# Side-chain changes in a minibinder against a Flavobacterium response regulator

The target is a response regulator from Flavobacterium, possibly just one domain of it.

Target sequence: MNKNTIVLVDDDLTINYFHKRLLKIYFDQEFIQTCFNGKQAIDTLLSLNESLDKDDNVTVLLDLNMPVMNGWEFLAEFHSFKTELKFNCSIYIITSSINPEDKKHGVSDFNVSNFFNKPLSKNDVELIFNK

Starting binder sequence: SEERLKEIEEKLKKNFKTFLKILKLLFKEEELDEDELHDMSKDHALEVLEFELDEDEKISPNDIDIEVDIDGDNIRMKMKITFGNKPFIRLEVE

A model of the two together, with the target as the first chain:
Amino acid sequence: MNKNTIVLVDDDLTINYFHKRLLKIYFDQEFIQTCFNGKQAIDTLLSLNESLDKDDNVTVLLDLNMPVMNGWEFLAEFHSFKTELKFNCSIYIITSSINPEDKKHGVSDFNVSNFFNKPLSKNDVELIFNK
Amino acid sequence: SEERLKEIEEKLKKNFKTFLKILKLLFKEEELDEDELHDMSKDHALEVLEFELDEDEKISPNDIDIEVDIDGDNIRMKMKITFGNKPFIRLEVE
């Protein structure tokens, strides 16, 4: 059975609290990791690359507006090293307001899987993880 | 210090305004009861305080008293956080 690791990337403690609570309905807490900016997310993905392989899946739930390294800066950096990752990595953007220009940019330039409004709903999680 | 306590109080209040906004949405969808709202609020308050407090400033669930009042679709929350045996932070959010 393939492992599913979830990387929550948002600087908001409240959003992370509710997203973790929601995800724990479907996943054990040990498979849910929290990052507060894009830099931590990069470091987490590189650390996971030391232990995961091609049969593993990592899903990144990425906020766009964060300090230190925002979501767009994360996507640019991720694009430069994603072929070095051993596992399957999917990125979903979770944002306060989805606009058409950001949606087009994320899909065309970075191959983002989808966009959702935060906070995520139970239906959103079921769509992301095919439940 | 008093200055630091006010900073923590302001961050907690700001955080819980957002928290209540989301709770009100979940309350409609999931039909949460008052005990669940209280437990969620206490857990999150502890998390926020542990993030804001220094390593040597311990806090436990027993240091946090939360009253939750549900009136139709509205949720009011009163919070008292105690350091030592004296109340230091009191706040109310709606």
């Amino acid at each position: 059975m393939n492992k599913n690791t979830i990387v929550l990337v948002d600087d908001d403690l409240t959003i992370n609290y509710f997203h973790k609570r929601l995800l724990k309905i479907y996943f054990d807490q040990e498979f849910i990791q929290t990052c507060f900016n894009g830099k931590q997310a990069i470091d987490t993905l590189l650390s996971l690359n030391e232990s995961l392989d091609k049969d593993d899946n990592v899903t990144v739930l990425l906020d766009l507006n964060m300090p230190v390294m925002n979501g767009w800066e994360f996507l640019a950096e991720f694009h430069s090293f994603k072929t070095e990752l051993k596992f399957n990595c999917s990125i979903y953007i979770i944002t306060s307001s989805i606009n058409p220009e950001d949606k087009k940019h994320g899909v065309s330039d970075f191959n983002v899987s989808n966009f959702f409004n935060k906070p995520l709903s139970k239906n959103d999680v079921e769509l992301i993880f095919n439940k | 210090s008093e200055e630091r306590l006010k900073e923590i109080e302001e961050k907690l209040k700001k955080n819980f305004k957002t928290f209540l906004k989301i709770l009100k949405l979940l309350f409609k969808e999931e039909e949460l009861d008052e005990d669940e709202l209280h437990d969620m609020s206490k857990d999150h308050a502890l998390e926020v305080l542990e993030f804001e407090l220094d390593e040597d400033e311990k806090i436990s669930p027993n240091d946090i008293d939360i009253e939750v009042d549900i009136d139709g679709d509205n949720i009011r929350m009163k919070m008292k956080i105690t350091f030592g045996n004296k109340p230091f932070i009191r706040l109310e959010v709606e």

All structures and binding effects here are computed predictions; nothing has been measured.

## Helix 2 and the target's L13 and Y17

Round 1 makes four changes in the binder's helix 2: M40→N, H44→Y, E47→N and F51→Q. M40 lies against the target's Y17, F18 and R21, with a backbone hydrogen bond to Y17. H44 touches the target's L13, T14 and Y17 and hydrogen-bonds to T14. E47 forms a salt bridge with the target's K20, and F51 rests on its L13.

The variant is predicted to bind far more weakly than the starting design, and it has no reliable placement on the target. Losing two greasy side chains, a charge pair and the histidine together may be too much, but no single change can be blamed.

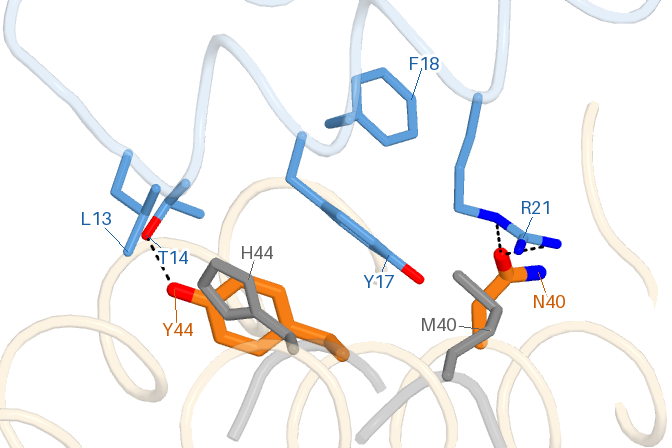
H44→Y and M40→N near the target's L13, T14, Y17, F18 and R21, with old side chains gray, new ones orange and target residues blue. Here and below, any dashes link polar atoms that lie close in one sampled model; the discussion ignores those that don't recur across predictions.

Round 2 tries H44→Q alone, replacing the ring that meets the target's L13, T14 and Y17. The predicted effect is strongly negative, and the binding arrangement becomes uncertain. Glutamine can hydrogen-bond too, so polarity alone seems insufficient. Histidine probably suits this spot because one compact, flat ring offers both a packing surface and a hydrogen bond.

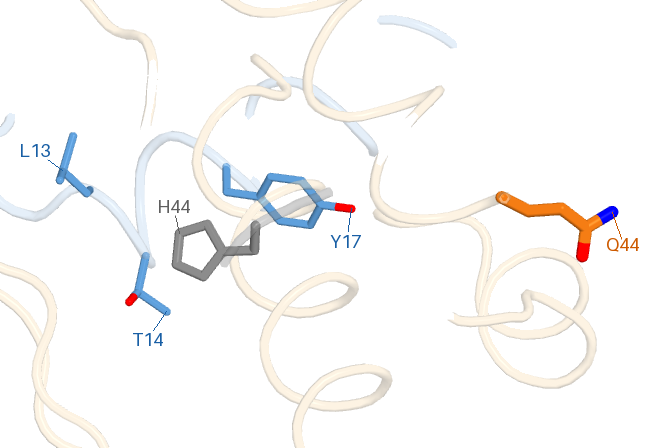
H44→Q laid onto the earlier design's pose, beside the target's L13, T14 and Y17.

Round 3 combines N15→S and L26→Y in helix 1 with H44→N and F51→Y in helix 2. N15 and H44 both hydrogen-bond to the target's T14, while L26 and F51 touch its F18 and L13, respectively. This set underperforms by a wide margin in silico and yields no trustworthy complex. Given round 2, losing the histidine could be explanation enough, so we learn little about the other three changes.

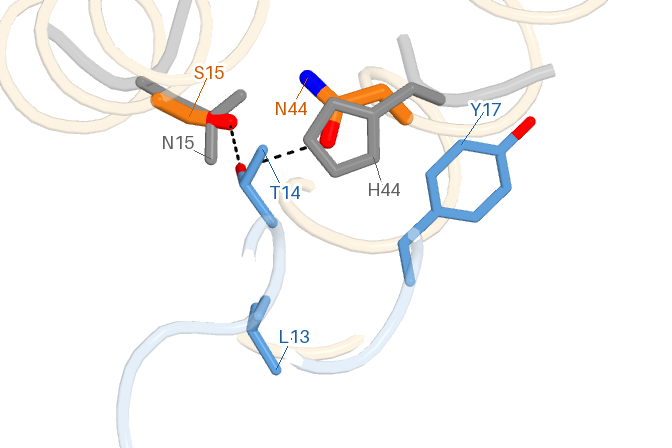
H44→N and N15→S with the target's L13, T14 and Y17.

## Helix 1 and the target's D12, T14 and F18

Round 4 exchanges three hydrophobic residues in helix 1: F19→M, L23→I and L26→F. All three originals touch the target's F18, and F19 also reaches its T14 and Y17. The combination is expected to reduce affinity sharply, and how it would dock is unclear. Since all three positions stay greasy, shape probably matters somewhere in this group.

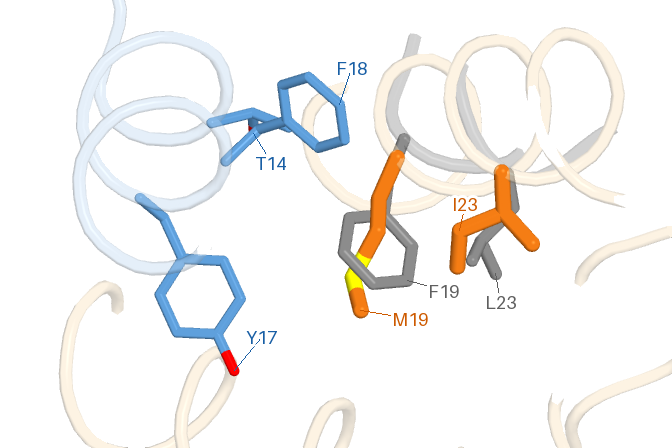
F19→M and L23→I near the target's T14, Y17 and F18.

Round 5 makes only L26→Q, at a leucine whose partner is the target's F18. Predicted binding is essentially unchanged, so the starting design stays. The glutamine still leans on F18, presumably through its methylene groups, which suggests that this position does not need a fully hydrophobic residue.

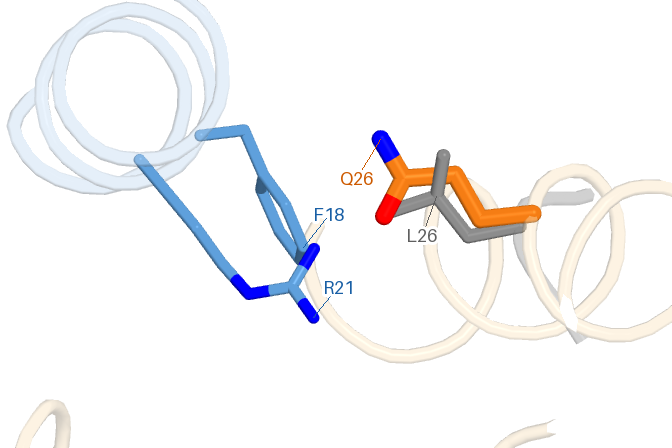
L26→Q beside the target's F18 and R21.

In round 6 the change is T18→K, at a helix 1 threonine that touches the target's T14. The variant is predicted to bind more tightly and becomes the best design so far. Lysine keeps the T14 contact and extends to the target's D12, forming a salt bridge with that loop residue. The likely benefit is that its long chain preserves the packing while delivering a positive charge to an acid that threonine did not engage.

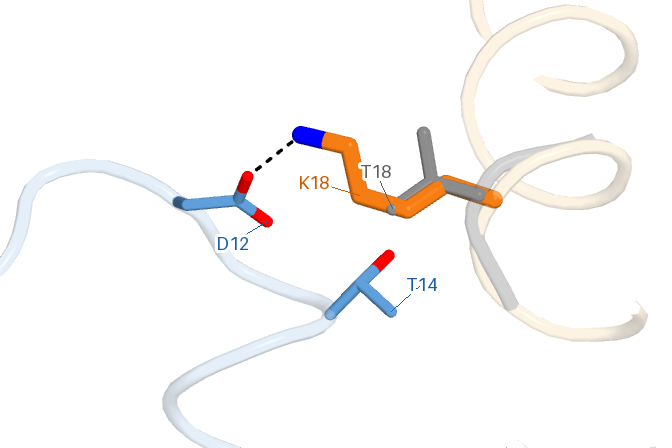
T18→K with the target's D12 and T14.

## The interface margins and the supporting scaffold

Round 7 tests L91→I in the binder's strand 3, where leucine has no lasting contact with the target. The predicted effect is neutral, and the change is not kept. Isoleucine makes no steady contact either, as you might expect for a conservative swap away from the interface.

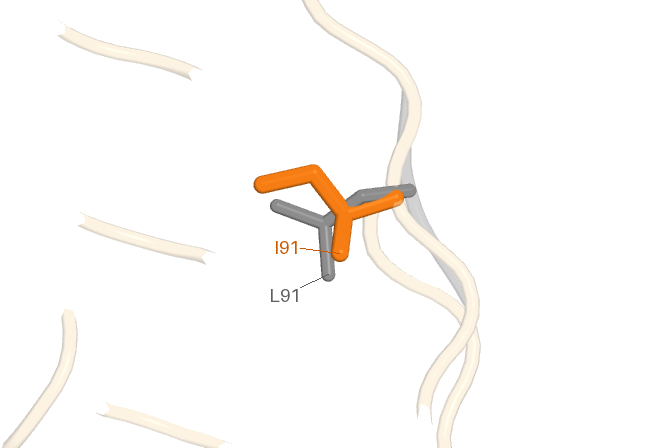
L91→I, with no target residue near enough to draw.

Round 8 brings H38→R and E47→D in helix 2, plus E57→D and N62→E in loop positions. Of the original residues, only E47 consistently engages the target, through its salt bridge to K20. The variant underperforms the best design so far in silico and is dropped.

D47 loses the bridge and only grazes the target's L13 and Y17, while the other three positions remain out of contact. The binder's V48 gains contact with L13, and its M40 loses the target's F18. Aspartate has the same charge as glutamate but is one carbon shorter, so inadequate reach is a plausible cause, though this round does not isolate it.

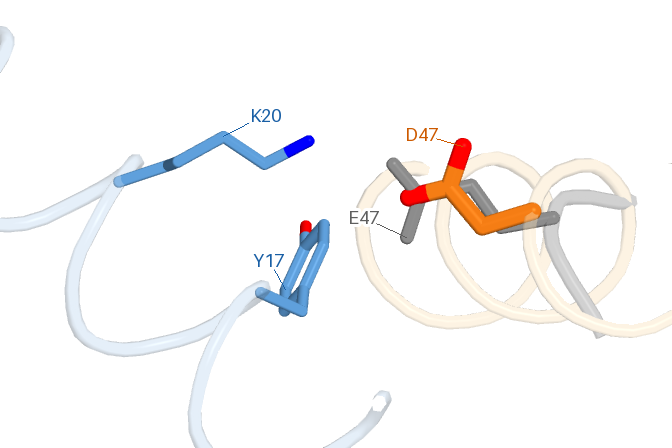
E47→D near the target's Y17 and K20.

Round 9 combines L23→A and F27→M in helix 1 with S41→A in helix 2. L23 sits against the target's F18, and the other two have no regular partner on the target. Together they are expected to enhance affinity, and all three are carried forward.

A23 hardly reaches F18, and M27 and A41 make no steady target contact. The gains appear elsewhere: the binder's N15 adds a backbone hydrogen bond to the target's T14, while its E31 and E36 engage the target's R21 by a backbone hydrogen bond and a salt bridge, respectively. Smaller or more flexible side chains may let the helices settle differently, and alanine favors a helix more than serine does, but the credit belongs to the set.

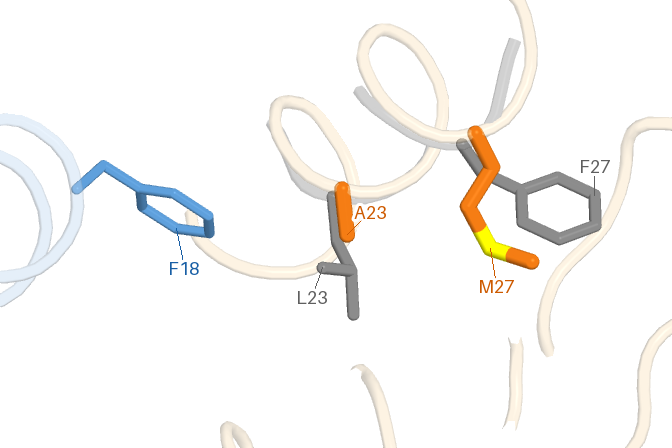
L23→A and F27→M with the target's F18.

## Both helices, from the target's L13 to R21

Round 10 makes K18→T, F19→S, L32→E and H44→I. K18 bridges to the target's D12 and touches its T14, F19 spans its T14, Y17 and F18, and H44 meets its L13, T14 and Y17. L32, in a binder loop, just brushes the target's R21. The variant is predicted to bind much more weakly and is discarded.

T18 hydrogen-bonds to D12 and touches the target's T14 and I15, but S19 retains only a faint contact with T14. I44 still meets T14 and Y17, without the hydrogen bond or the L13 contact. E32 gains a salt bridge to R21, while E31 and E36 lose their links to it and M40 loses F18. Small gains at the binder's N15 and V48 apparently cannot offset the loss of two central rings and the lysine.

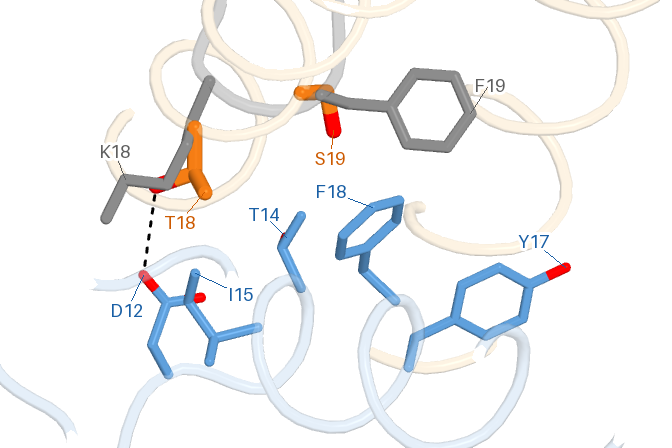
K18→T and F19→S near the target's D12, T14, I15, Y17 and F18.

Round 11 brings together R4→L in helix 1, V48→I and F51→Y in helix 2, and L91→I in strand 3. F51 rests on the target's L13, V48 only skims it, and the other two have no stable target contact. The predicted effect is positive, and this becomes the best design so far, with all four changes.

Y51 and I48 touch L13 much as their predecessors did, and L4 and I91 remain uninvolved, so the contacts do not explain the gain. L91→I was neutral alone in an earlier design, which hints that the others matter more.

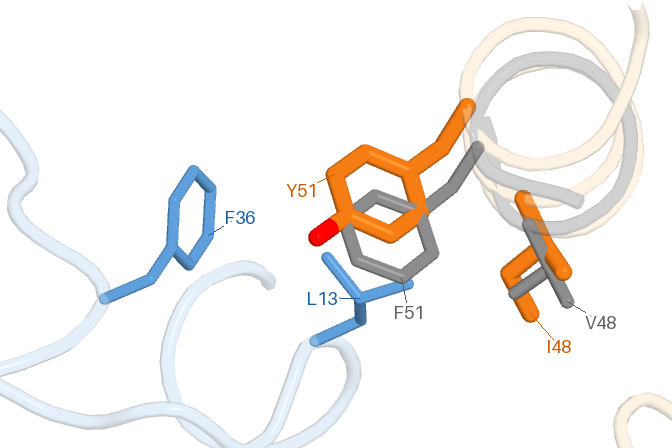
F51→Y and V48→I near the target's L13 and F36.

## Binder position 19 and its neighbors

Round 12 enlarges the ring that lies against the target's T14, Y17 and F18, with F19→W. This is expected to reduce affinity and is not adopted. Tryptophan touches the same three residues, but the binder's D43 loses a hydrogen bond to Y17 and its H44 no longer sits snugly against T14. The extra bulk probably nudges helix 2 out of position.

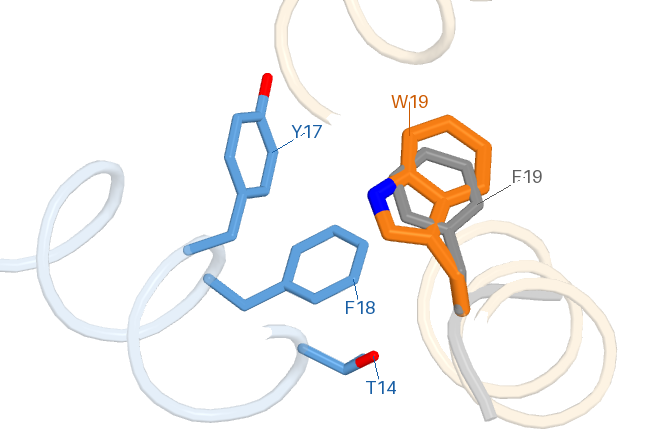
F19→W with the target's T14, Y17 and F18.

Round 13 tries F19→I, putting a branched aliphatic residue against the same three target residues. Binding is predicted to be far weaker, and no dependable bound structure emerges. Isoleucine likely lacks the reach and flat face needed to span them. Taken with the tryptophan result, this suggests that the site favors both an aromatic ring and phenylalanine's particular size.

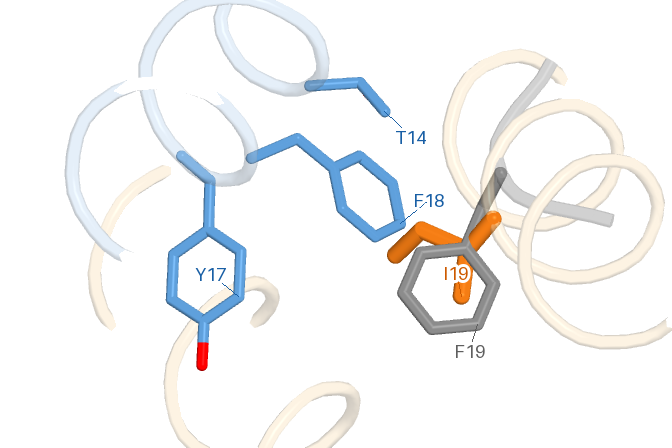
F19→I beside the target's T14, Y17 and F18.

Round 14 combines N15→D, F19→I and Y51→K. N15 hydrogen-bonds to the target's T14, F19 covers its T14, Y17 and F18, and Y51 lies on its L13. The variant heavily underperforms in silico, and its position on the target is unresolved. F19→I did as much alone, so the two new charges cannot be judged separately.

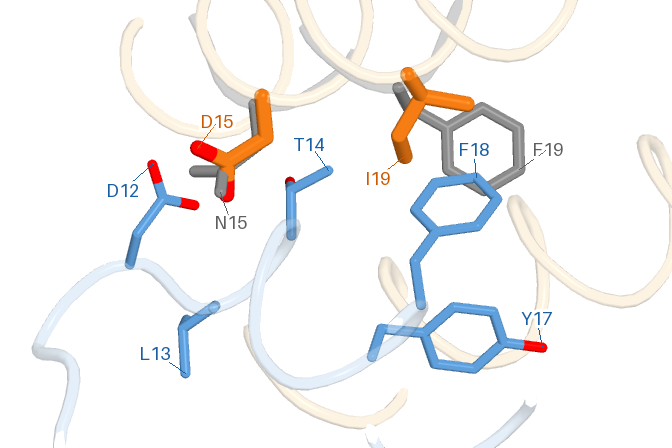
F19→I and N15→D laid onto the earlier design's pose, near the target's D12, L13, T14, Y17 and F18.

## The K20 and R21 side of the site, and residues beyond it

Round 15 makes E47→M, replacing the glutamate that pairs with the target's K20. The predicted effect is large and negative, so the glutamate stays. Methionine settles against the target's L13 and Y17, but those hydrophobic contacts apparently do not make up for the salt bridge. Methionine has length without charge, and the aspartate of round 8 had charge without length, which suggests that this position needs both.

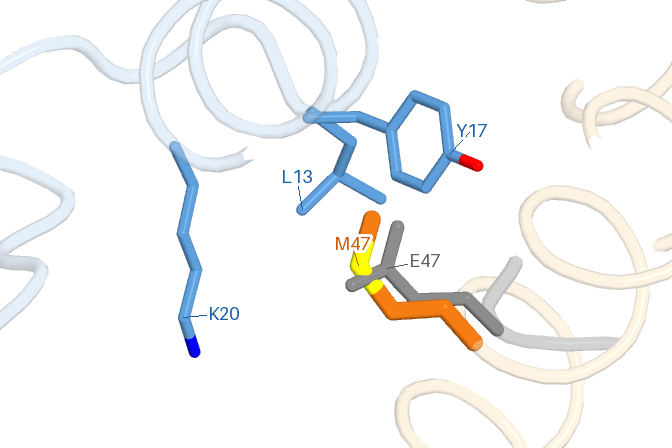
E47→M with the target's L13, Y17 and K20.

Round 16 tests R76→K in strand 2, where arginine makes no sustained target contact. Predicted affinity is about the same, and the change is left behind. Lysine preserves the charge and likewise stays clear of the target.

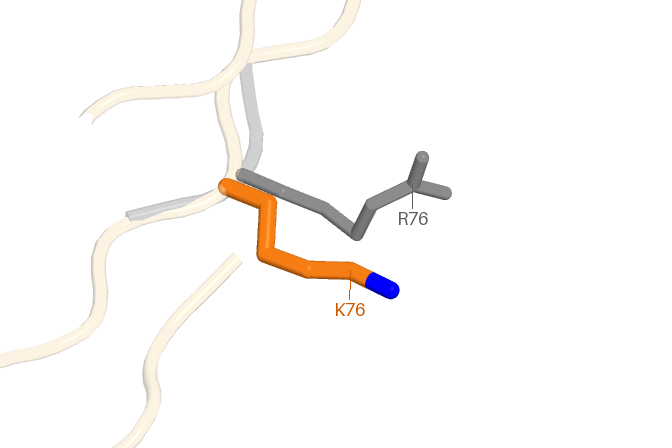
R76→K, with no target residue close enough to show.

Round 17 makes L26→W, L32→K, M40→Q and H44→M. L26 touches the target's F18, L32 grazes its R21, M40 covers its Y17, F18 and R21, and H44 meets its L13, T14 and Y17. The set is expected to reduce affinity greatly and is not kept.

W26 spreads across the target's F18, R21 and L22, but K32 puts a positive charge close to R21. Q40 keeps Y17 and R21 and adds a backbone hydrogen bond to Y17, yet loses F18. M44 gives up L13 and the hydrogen bond to T14. The binder's F19 also slips off T14 and Y17, and its D43 loses the bond to Y17. Charge repulsion and a disturbed center probably outweigh the wider contact at position 26.

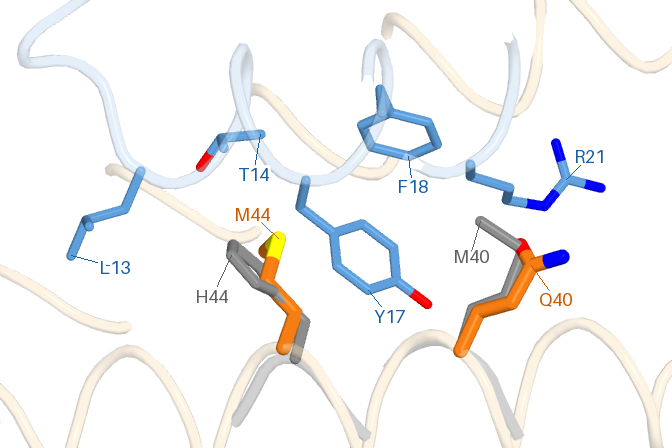
M40→Q and H44→M near the target's L13, T14, Y17, F18 and R21.

Round 18 tries E52→A, at a helix 2 glutamate with no steady target partner. The variant performs about equally in silico and is not adopted. Alanine has no lasting contact either, so this charge seems to matter little to the interface.

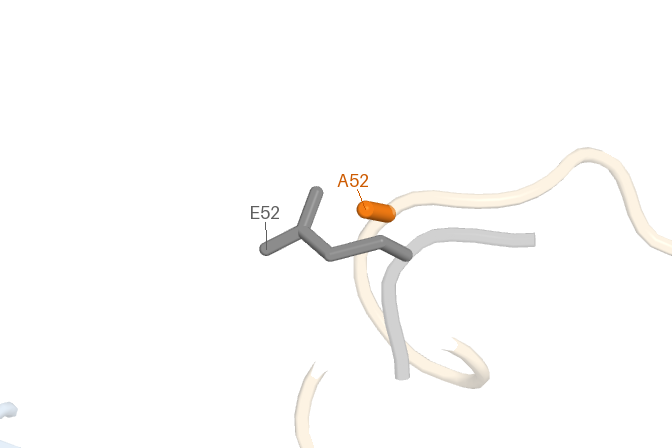
E52→A, with no target residue within drawing distance.

## What the target wants from a binder

The best design overall comes from round 11 and carries T18→K, L23→A, F27→M, S41→A, R4→L, V48→I, F51→Y and L91→I. It is predicted to bind far more tightly than the start, with a confidently modelled interface.

Final binder sequence: SEELLKEIEEKLKKNFKKFLKIAKLLMKEEELDEDELHDMAKDHALEILEYELDEDEKISPNDIDIEVDIDGDNIRMKMKITFGNKPFIRIEVE

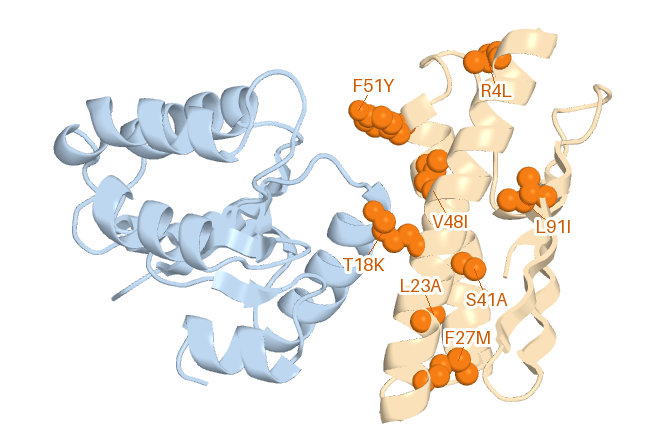
The whole final complex, with the target pale blue, the binder pale orange and the side chains that differ from the start as orange spheres.

The predictions favor a closely fitted center on the target's L13, T14, Y17 and F18. The binder does best with phenylalanine at 19, spanning T14, Y17 and F18, and histidine at 44, which both packs and hydrogen-bonds to T14. Around them, the binder's I22 touches F18 and P119, M40 covers Y17, F18 and R21, and Y51 rests on L13. N15 and D43 add hydrogen bonds to T14 and Y17, respectively. None of these five was varied alone, so their requirements are less certain.

At the edges, the predictions favor long side chains of complementary charge: lysine at 18 for the target's D12 and glutamate at 47 for its K20. The binder's E36 similarly pairs with R21. There is more freedom at position 26, which accepts glutamine, and at 23, where alanine serves in the best design.

The changes to avoid are a larger or non-aromatic residue at 19, replacing the histidine at 44, and removing the charge at 47. Shortening that glutamate or placing a positive charge beside the target's R21 also looks unfavorable, though both were tried only alongside other changes.